Side-chain replacements in a minibinder against LSm8

The target was the fungal U6 snRNA-associated Sm-like protein LSm8.

Target sequence: MSLLQPYIDLTVLVTTIDGRVLVGKLIGTDQTSNIILQHCSERVFSAEGTEIVPLGLFLLRGDNVCTIGEVDTEKEEATDFTEIRADPLQEAVL

Starting binder sequence: GEKYTIKFFSKIKPVILPLSDGKLVLAESKGEIKKLKEKLYPGYRVKIEEYEDGFDIYLFKKQ

The two are predicted to dock like this:
């Protein structure tokens, strides 16, 4: 049983090793931590603001999964991402 | 003000943070989350605000 099983059907935020930030409903996982996100979107940070890019159904390879956490959807909905300015997330150091 | 790159809204359920050797690690406390995130992202300062039902996690790029 994967440590990710309790997160099935929850909205999660996932950071990837190469610095992408993805938000979606976790609908599938396996023993090697591959995950399937439903209604997935990407947070694209820049000096001009943060763009939310819809990706739909998204498969993420387990070897690119870095961190996963459950999202508080009420706080997400209250956040104006166009006001958030940041450099893109750097590649993780393993 | 400070720049920040990531804002995580974590509920009470544990945050799972895999390590480089492919091993999944469960980080359940504010201190554990902060330590792991700072190890993974050494160019960032990590701020965590803890709530009864979760954590807000902020990464601020240094300099």
């Amino acid at each position: 049983m994967s440590l990710l099983q309790p997160y099935i059907d929850l909205t999660v935020l996932v950071t990837t090793i190469d610095g992408r930030v993805l938000v979606g409903k976790l609908i599938g996982t396996d023993q090697t931590s591959n995950i399937i996100l439903q209604h997935c979107s990407e947070r694209v940070f820049s000096a001009e603001g943060t763009e939310i890019v819809p990706l739909g159904l998204f498969l993420l390879r387990g070897d690119n999964v870095c961190t996963i956490g459950e999202v508080d959807t009420e706080k997400e909905e209250a956040t104006d991402f166009t006001e958030i300015r940041a450099d893109p997330l750097q590649e993780a150091v393993l | 003000g400070e720049k920040y790159t990531i804002k995580f809204f974590s509920k009470i359920k544990p945050v799972i943070l895999p390590l480089s050797d492919g091993k999944l690690v469960l980080a359940e406390s504010k201190g554990e989350i902060k330590k792991l995130k700072e190890k993974l992202y050494p160019g960032y300062r990590v701020k965590i605000e803890e709530y009864e039902d979760g954590f807000d996690i902020y990464l601020f790029k240094k300099q």

All structures and binding outcomes described here were predicted by computation rather than measured.

1. The L17T, L40V and D56L mutant was predicted to bind far more weakly than the starting design, which served as the first reference. Binder Leu17 had touched target Thr67, Leu40 had met target Cys66 and Val93, and Asp56 had formed a salt bridge with target Lys75. The mutant could not be placed reliably on the target, and no single replacement could be blamed.

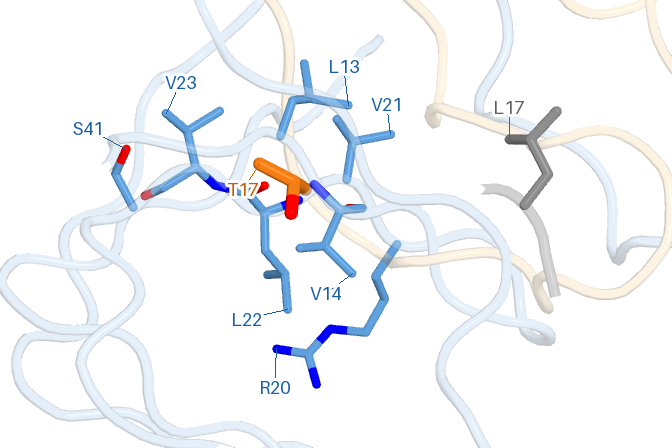
L17T overlaid on the reference complex near target Leu13, Val21 and Val23, with the old side chain gray, the new one orange and target residues blue. The close-ups each come from a single predicted structure, whose polar contacts are dashed; the description keeps to bonds found in a majority of the models.

2. Owing to Y41V, the modelled complex weakened greatly. In a binder loop, Tyr41 had hydrogen-bonded to target Thr15 while resting against target Leu89 and Ala92. No dependable binding arrangement emerged with valine, probably because it lacks both the reach and the hydroxyl of tyrosine.

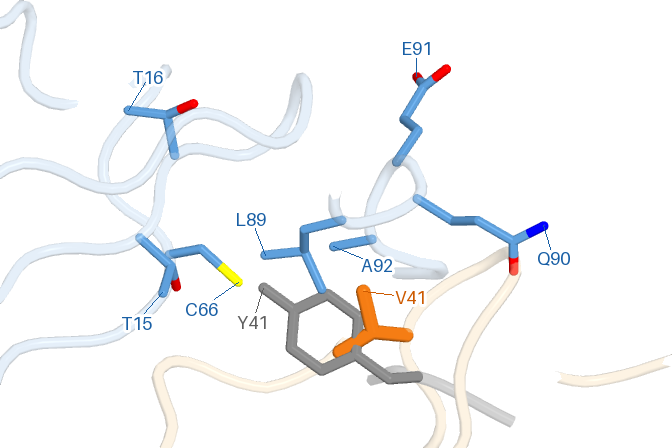
Y41V overlaid on the reference complex near target Thr15, Leu89 and Ala92.

3. The affinity of the K13T and Y41I mutant was estimated to be far below that of the reference. Its position on the target was uncertain. Binder loop residue Lys13 had touched target Leu10, but the previous mutant suggested that losing binder Tyr41 could have been damaging enough alone.

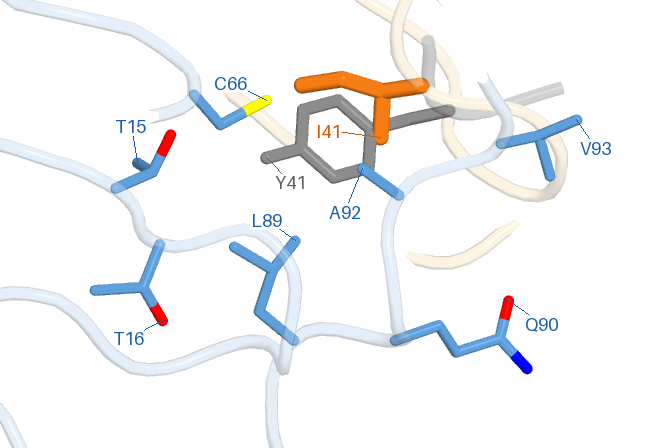
Y41I overlaid on the reference complex near target Thr15, Cys66 and Leu89.

4. P18R left the design a stronger predicted binder. In the binder's second strand, proline had simply rested against target Val65 and Cys66. Arginine hydrogen-bonded to the backbone of target Gly62 and Val65, paired its own backbone with target Cys66, and touched target Leu94. It probably helped by supplying what proline lacks: a backbone NH and a long side chain that donates hydrogen bonds. This mutant became the reference.

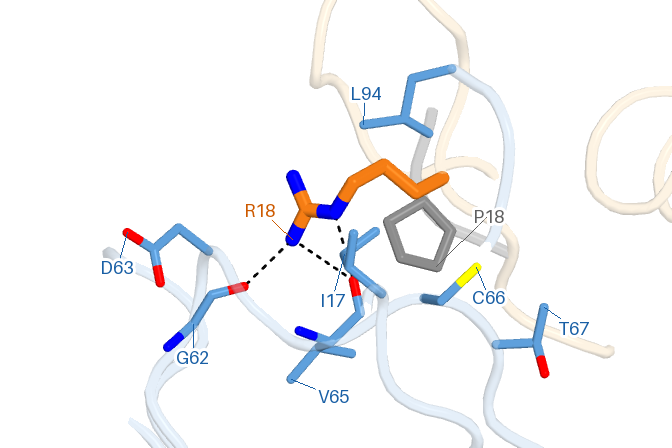
P18R with target Gly62, Val65, Cys66 and Leu94.

5. The L24F and D56P mutant was predicted to be a weaker binder than the reference. In the binder's third strand, Phe24 settled against target Ser33 and Val65, which leucine had only grazed. In its fifth strand, Pro56 gave up the salt bridge to target Lys75, and Lys61 lost its bridge to target Asp87. These losses may have outweighed the added packing, although the replacements were not tested separately.

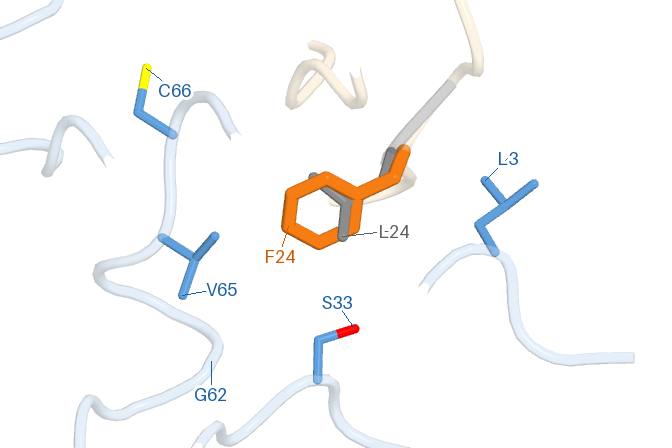
L24F with target Leu3, Ser33 and Val65.

6. With L17V, the modelled complex held together about as well as before. Either side chain in the binder's second strand lay against target Thr67, suggesting that a smaller hydrophobic residue sufficed. The reference kept Leu17.

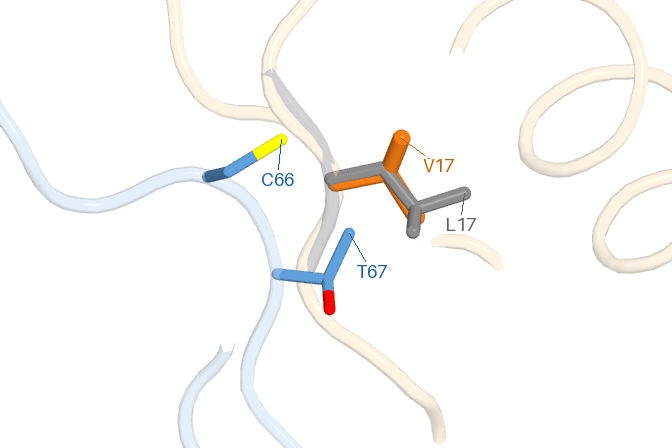
L17V with target Cys66 and Thr67.

7. The R18L mutant's affinity was estimated to be lower than that of the reference. Leucine only brushed target Cys66 and Leu94, and the hydrogen bonds to target Gly62, Val65 and Cys66 disappeared. Since leucine also has a backbone NH, arginine's advantage seemed to involve its side chain, beyond the mere removal of proline.

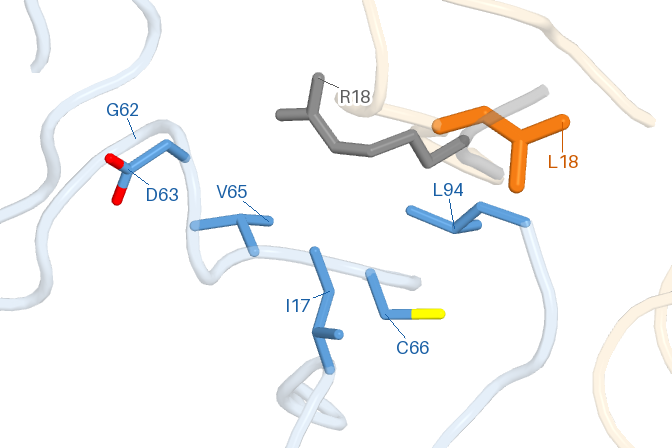
R18L with target Gly62, Val65, Cys66 and Leu94.

8. S10V and G43N together left the design a stronger predicted binder. In the binder's first strand, Val10 traded serine's hydrogen bond to the backbone of target Glu70 for packing against target Gly69. In a binder loop, Asn43 hydrogen-bonded to target Gln90, where glycine had made no lasting contact. Either change could have supplied the gain, and both entered the reference.

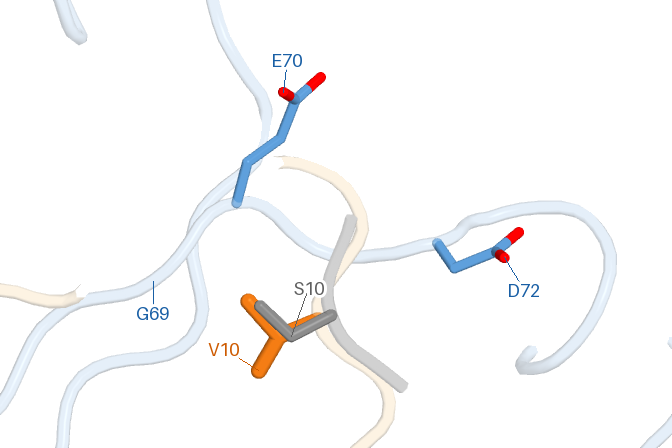
S10V with target Gly69, Glu70 and Asp72.

9. The P42W mutant was predicted to bind far more weakly than the reference. Binder Pro42 had rested on target Val93, and with tryptophan no reliable complex emerged. The bulky ring may not have fitted, or proline's rigidity may have been needed to position neighboring Tyr41.

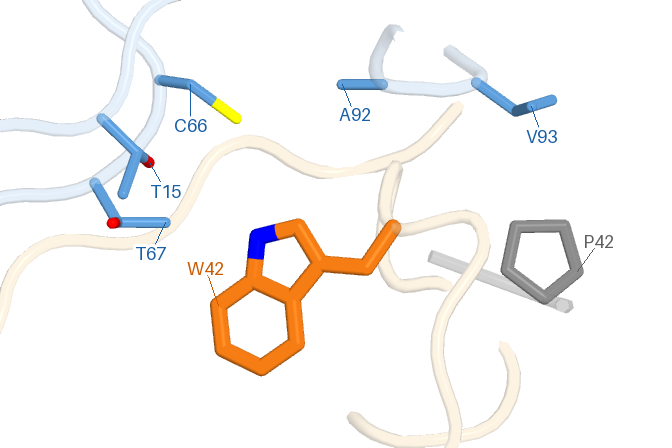
P42W overlaid on the reference complex near target Ala92 and Val93.

10. Owing to F8V, I12N and K37L, the modelled complex strengthened. In the binder's first strand, Val8 kept phenylalanine's contact with target Leu13 but lost those with target Thr15 and Val21. Before and after, binder loop position 12 had no persistent target partner, and binder helix position 37 only skimmed target Thr67. The contacts did not explain the gain. All three replacements passed into the reference.

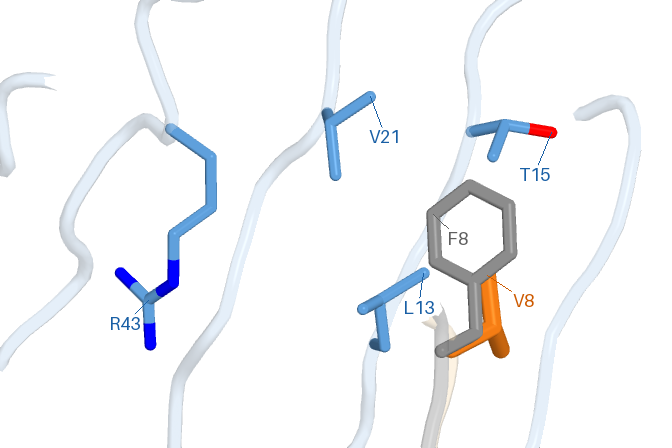
F8V with target Leu13, Thr15 and Val21.

11. The Y41M mutant's affinity was estimated to be far lower than that of the reference. Methionine still reached target Leu89 but lost the contact with target Ala92 and the hydrogen bond to target Thr15. A flexible hydrophobic chain was apparently a poor substitute for a ring bearing a hydroxyl.

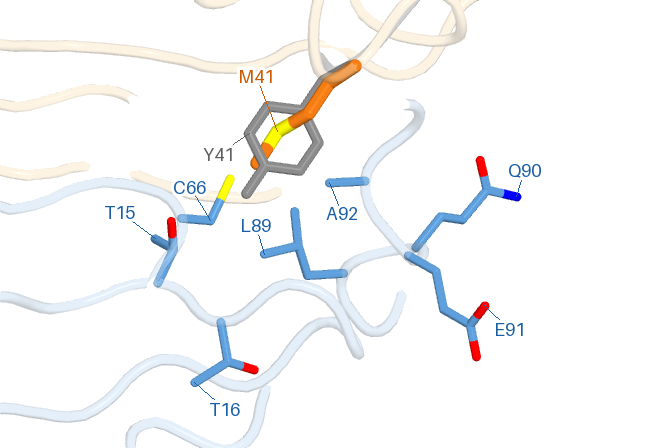
Y41M with target Thr15, Leu89 and Ala92.

12. R18Y and L40V left the design a much weaker predicted binder. Binder Tyr18 lay against target Leu4, Ser33 and Val65 but lacked arginine's side-chain hydrogen bonds. In the binder's helix, Val40 touched target Ala92 and Leu94 instead of Cys66. Both positions kept their backbone pairing with the target, which pointed to the side-chain contacts without showing which mattered more.

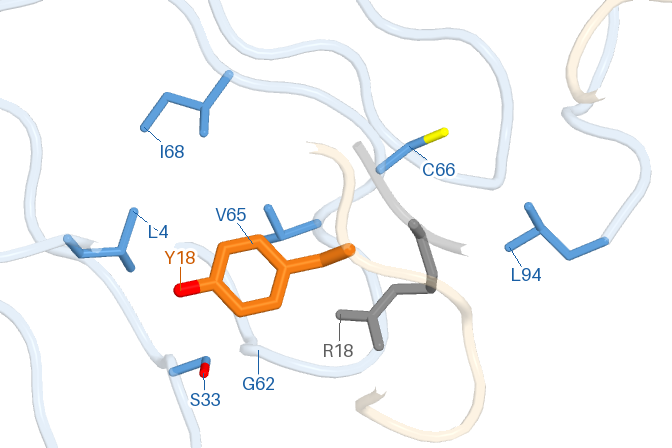
R18Y with target Leu4, Ser33, Val65 and Cys66.

13. The I6L, I16K and L19F mutant was predicted to bind far more weakly than the reference. Binder position 6 shifted from target Leu89 to Val21 and Phe45, while binder position 19 still only grazed target Leu94. In the binder's second strand, Lys16 kept isoleucine's contacts with target Leu3, Leu4 and Tyr7. Placing a charge among these hydrophobic groups was a plausible cost, though it was not tested alone.

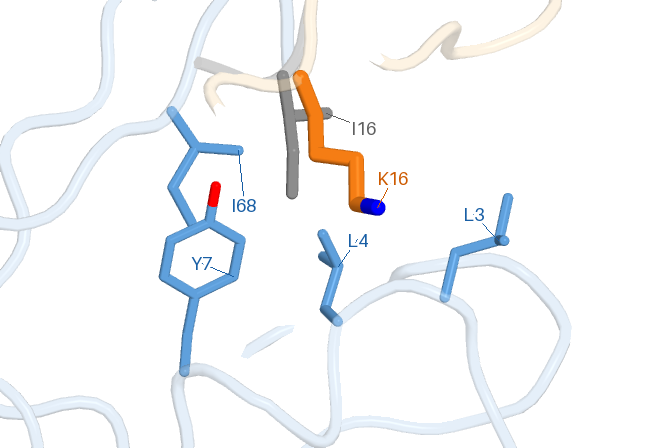
I16K with target Leu3, Leu4, Tyr7 and Ile68.

14. With N43S, the modelled complex remained about as stable as the reference. Serine preserved the hydrogen bond to target Gln90, suggesting that either small polar residue suited this binder loop. Asn43 was retained.

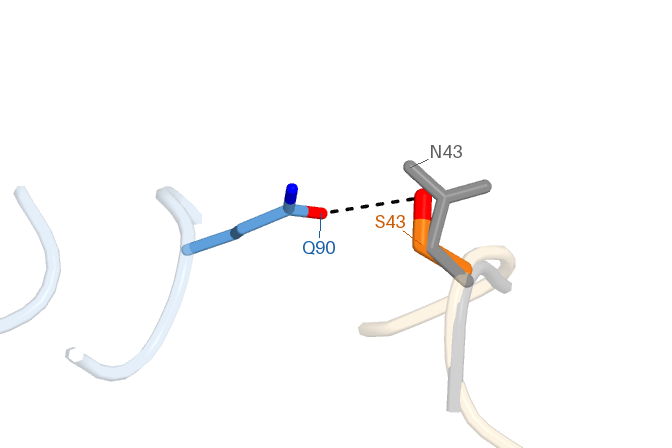
N43S with target Gln90.

15. The affinity of the F9A, K13W and Y41K mutant was estimated to be far below that of the reference. Binder Phe9 had leaned on target Lys75 and Glu76, and binder Lys13 on target Tyr7 and Leu10. The mutant's placement was too uncertain to reveal new contacts. Losing binder Tyr41 was again a likely cause, though the other replacements could have contributed.

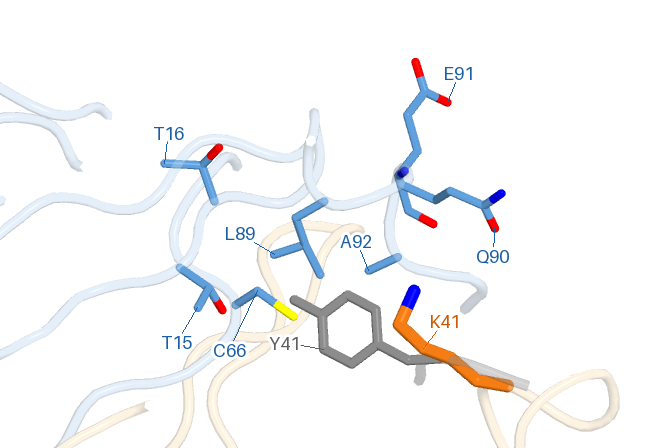
Y41K overlaid on the reference complex near target Thr15, Leu89 and Ala92.

16. R18F and Y41F left the design a much weaker predicted binder. Binder Phe18 nestled against target Ser33, Val65, Cys66 and Ile68, and binder Phe41 against target Cys66, Leu89 and Ala92. However, the hydrogen bonds to target Gly62, Val65 and Thr15 were gone. Packing apparently could not replace these polar links, although the cost of losing the tyrosine hydroxyl alone remained unknown.

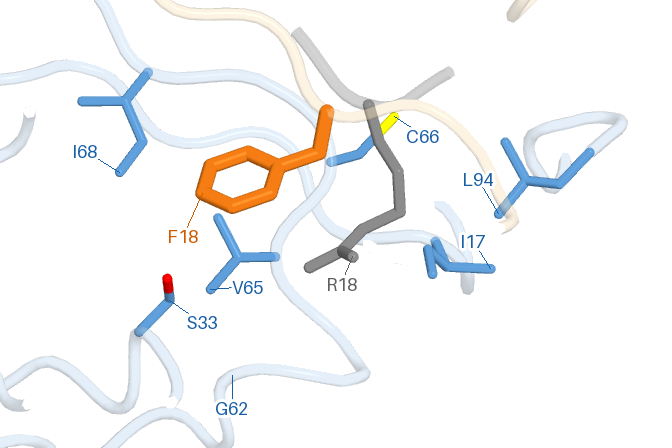
R18F with target Ser33, Val65, Cys66 and Ile68.

17. The V8I mutant was predicted to be a stronger binder than the reference. Isoleucine touched target Leu13, as valine had. Along the same binder strand, Thr5 gained a backbone hydrogen bond with target Arg85, and Phe9 reached target Thr79. The slightly larger side chain may have seated the strand better, and it was kept.

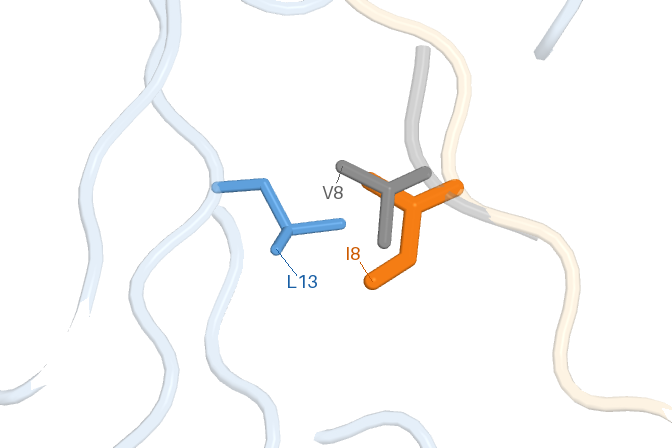
V8I with target Leu13.

This last mutant was the best design overall, with predicted binding far stronger than that of the start. It carried F8I, S10V, I12N, P18R, K37L and G43N.

Final binder sequence: GEKYTIKIFVKNKPVILRLSDGKLVLAESKGEIKKLLEKLYPNYRVKIEEYEDGFDIYLFKKQ

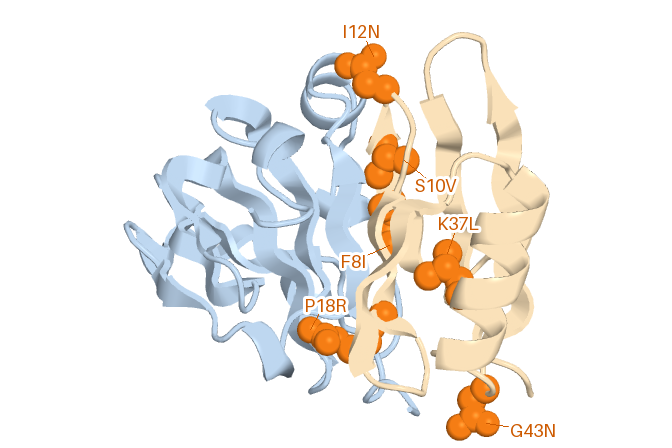
The whole final complex, with the target pale blue, the binder pale orange and side chains that differ from the start as orange spheres.

The predictions favored a binder that paired its backbone with target Cys66, Ile68, Glu70 and Asp72, and whose key side chains combined packing with hydrogen bonding. The clearest preferences were for binder Arg18, reaching the backbone of target Gly62 and Val65, and binder Tyr41, bonding to target Thr15 beside Leu89 and Ala92. Binder Pro42 suited target Val93, and binder Ile8 suited target Leu13. Binder position 17 accepted leucine or valine, and position 43 accepted asparagine or serine.

The predictions disfavored nonpolar residues at binder position 18, every tested mutant lacking Tyr41, and tryptophan at position 42. Less directly, since the evidence came from combined replacements, they favored keeping binder Ile16 and Leu40 against the target's hydrophobic surfaces and preserving the salt bridge from binder Asp56 to target Lys75.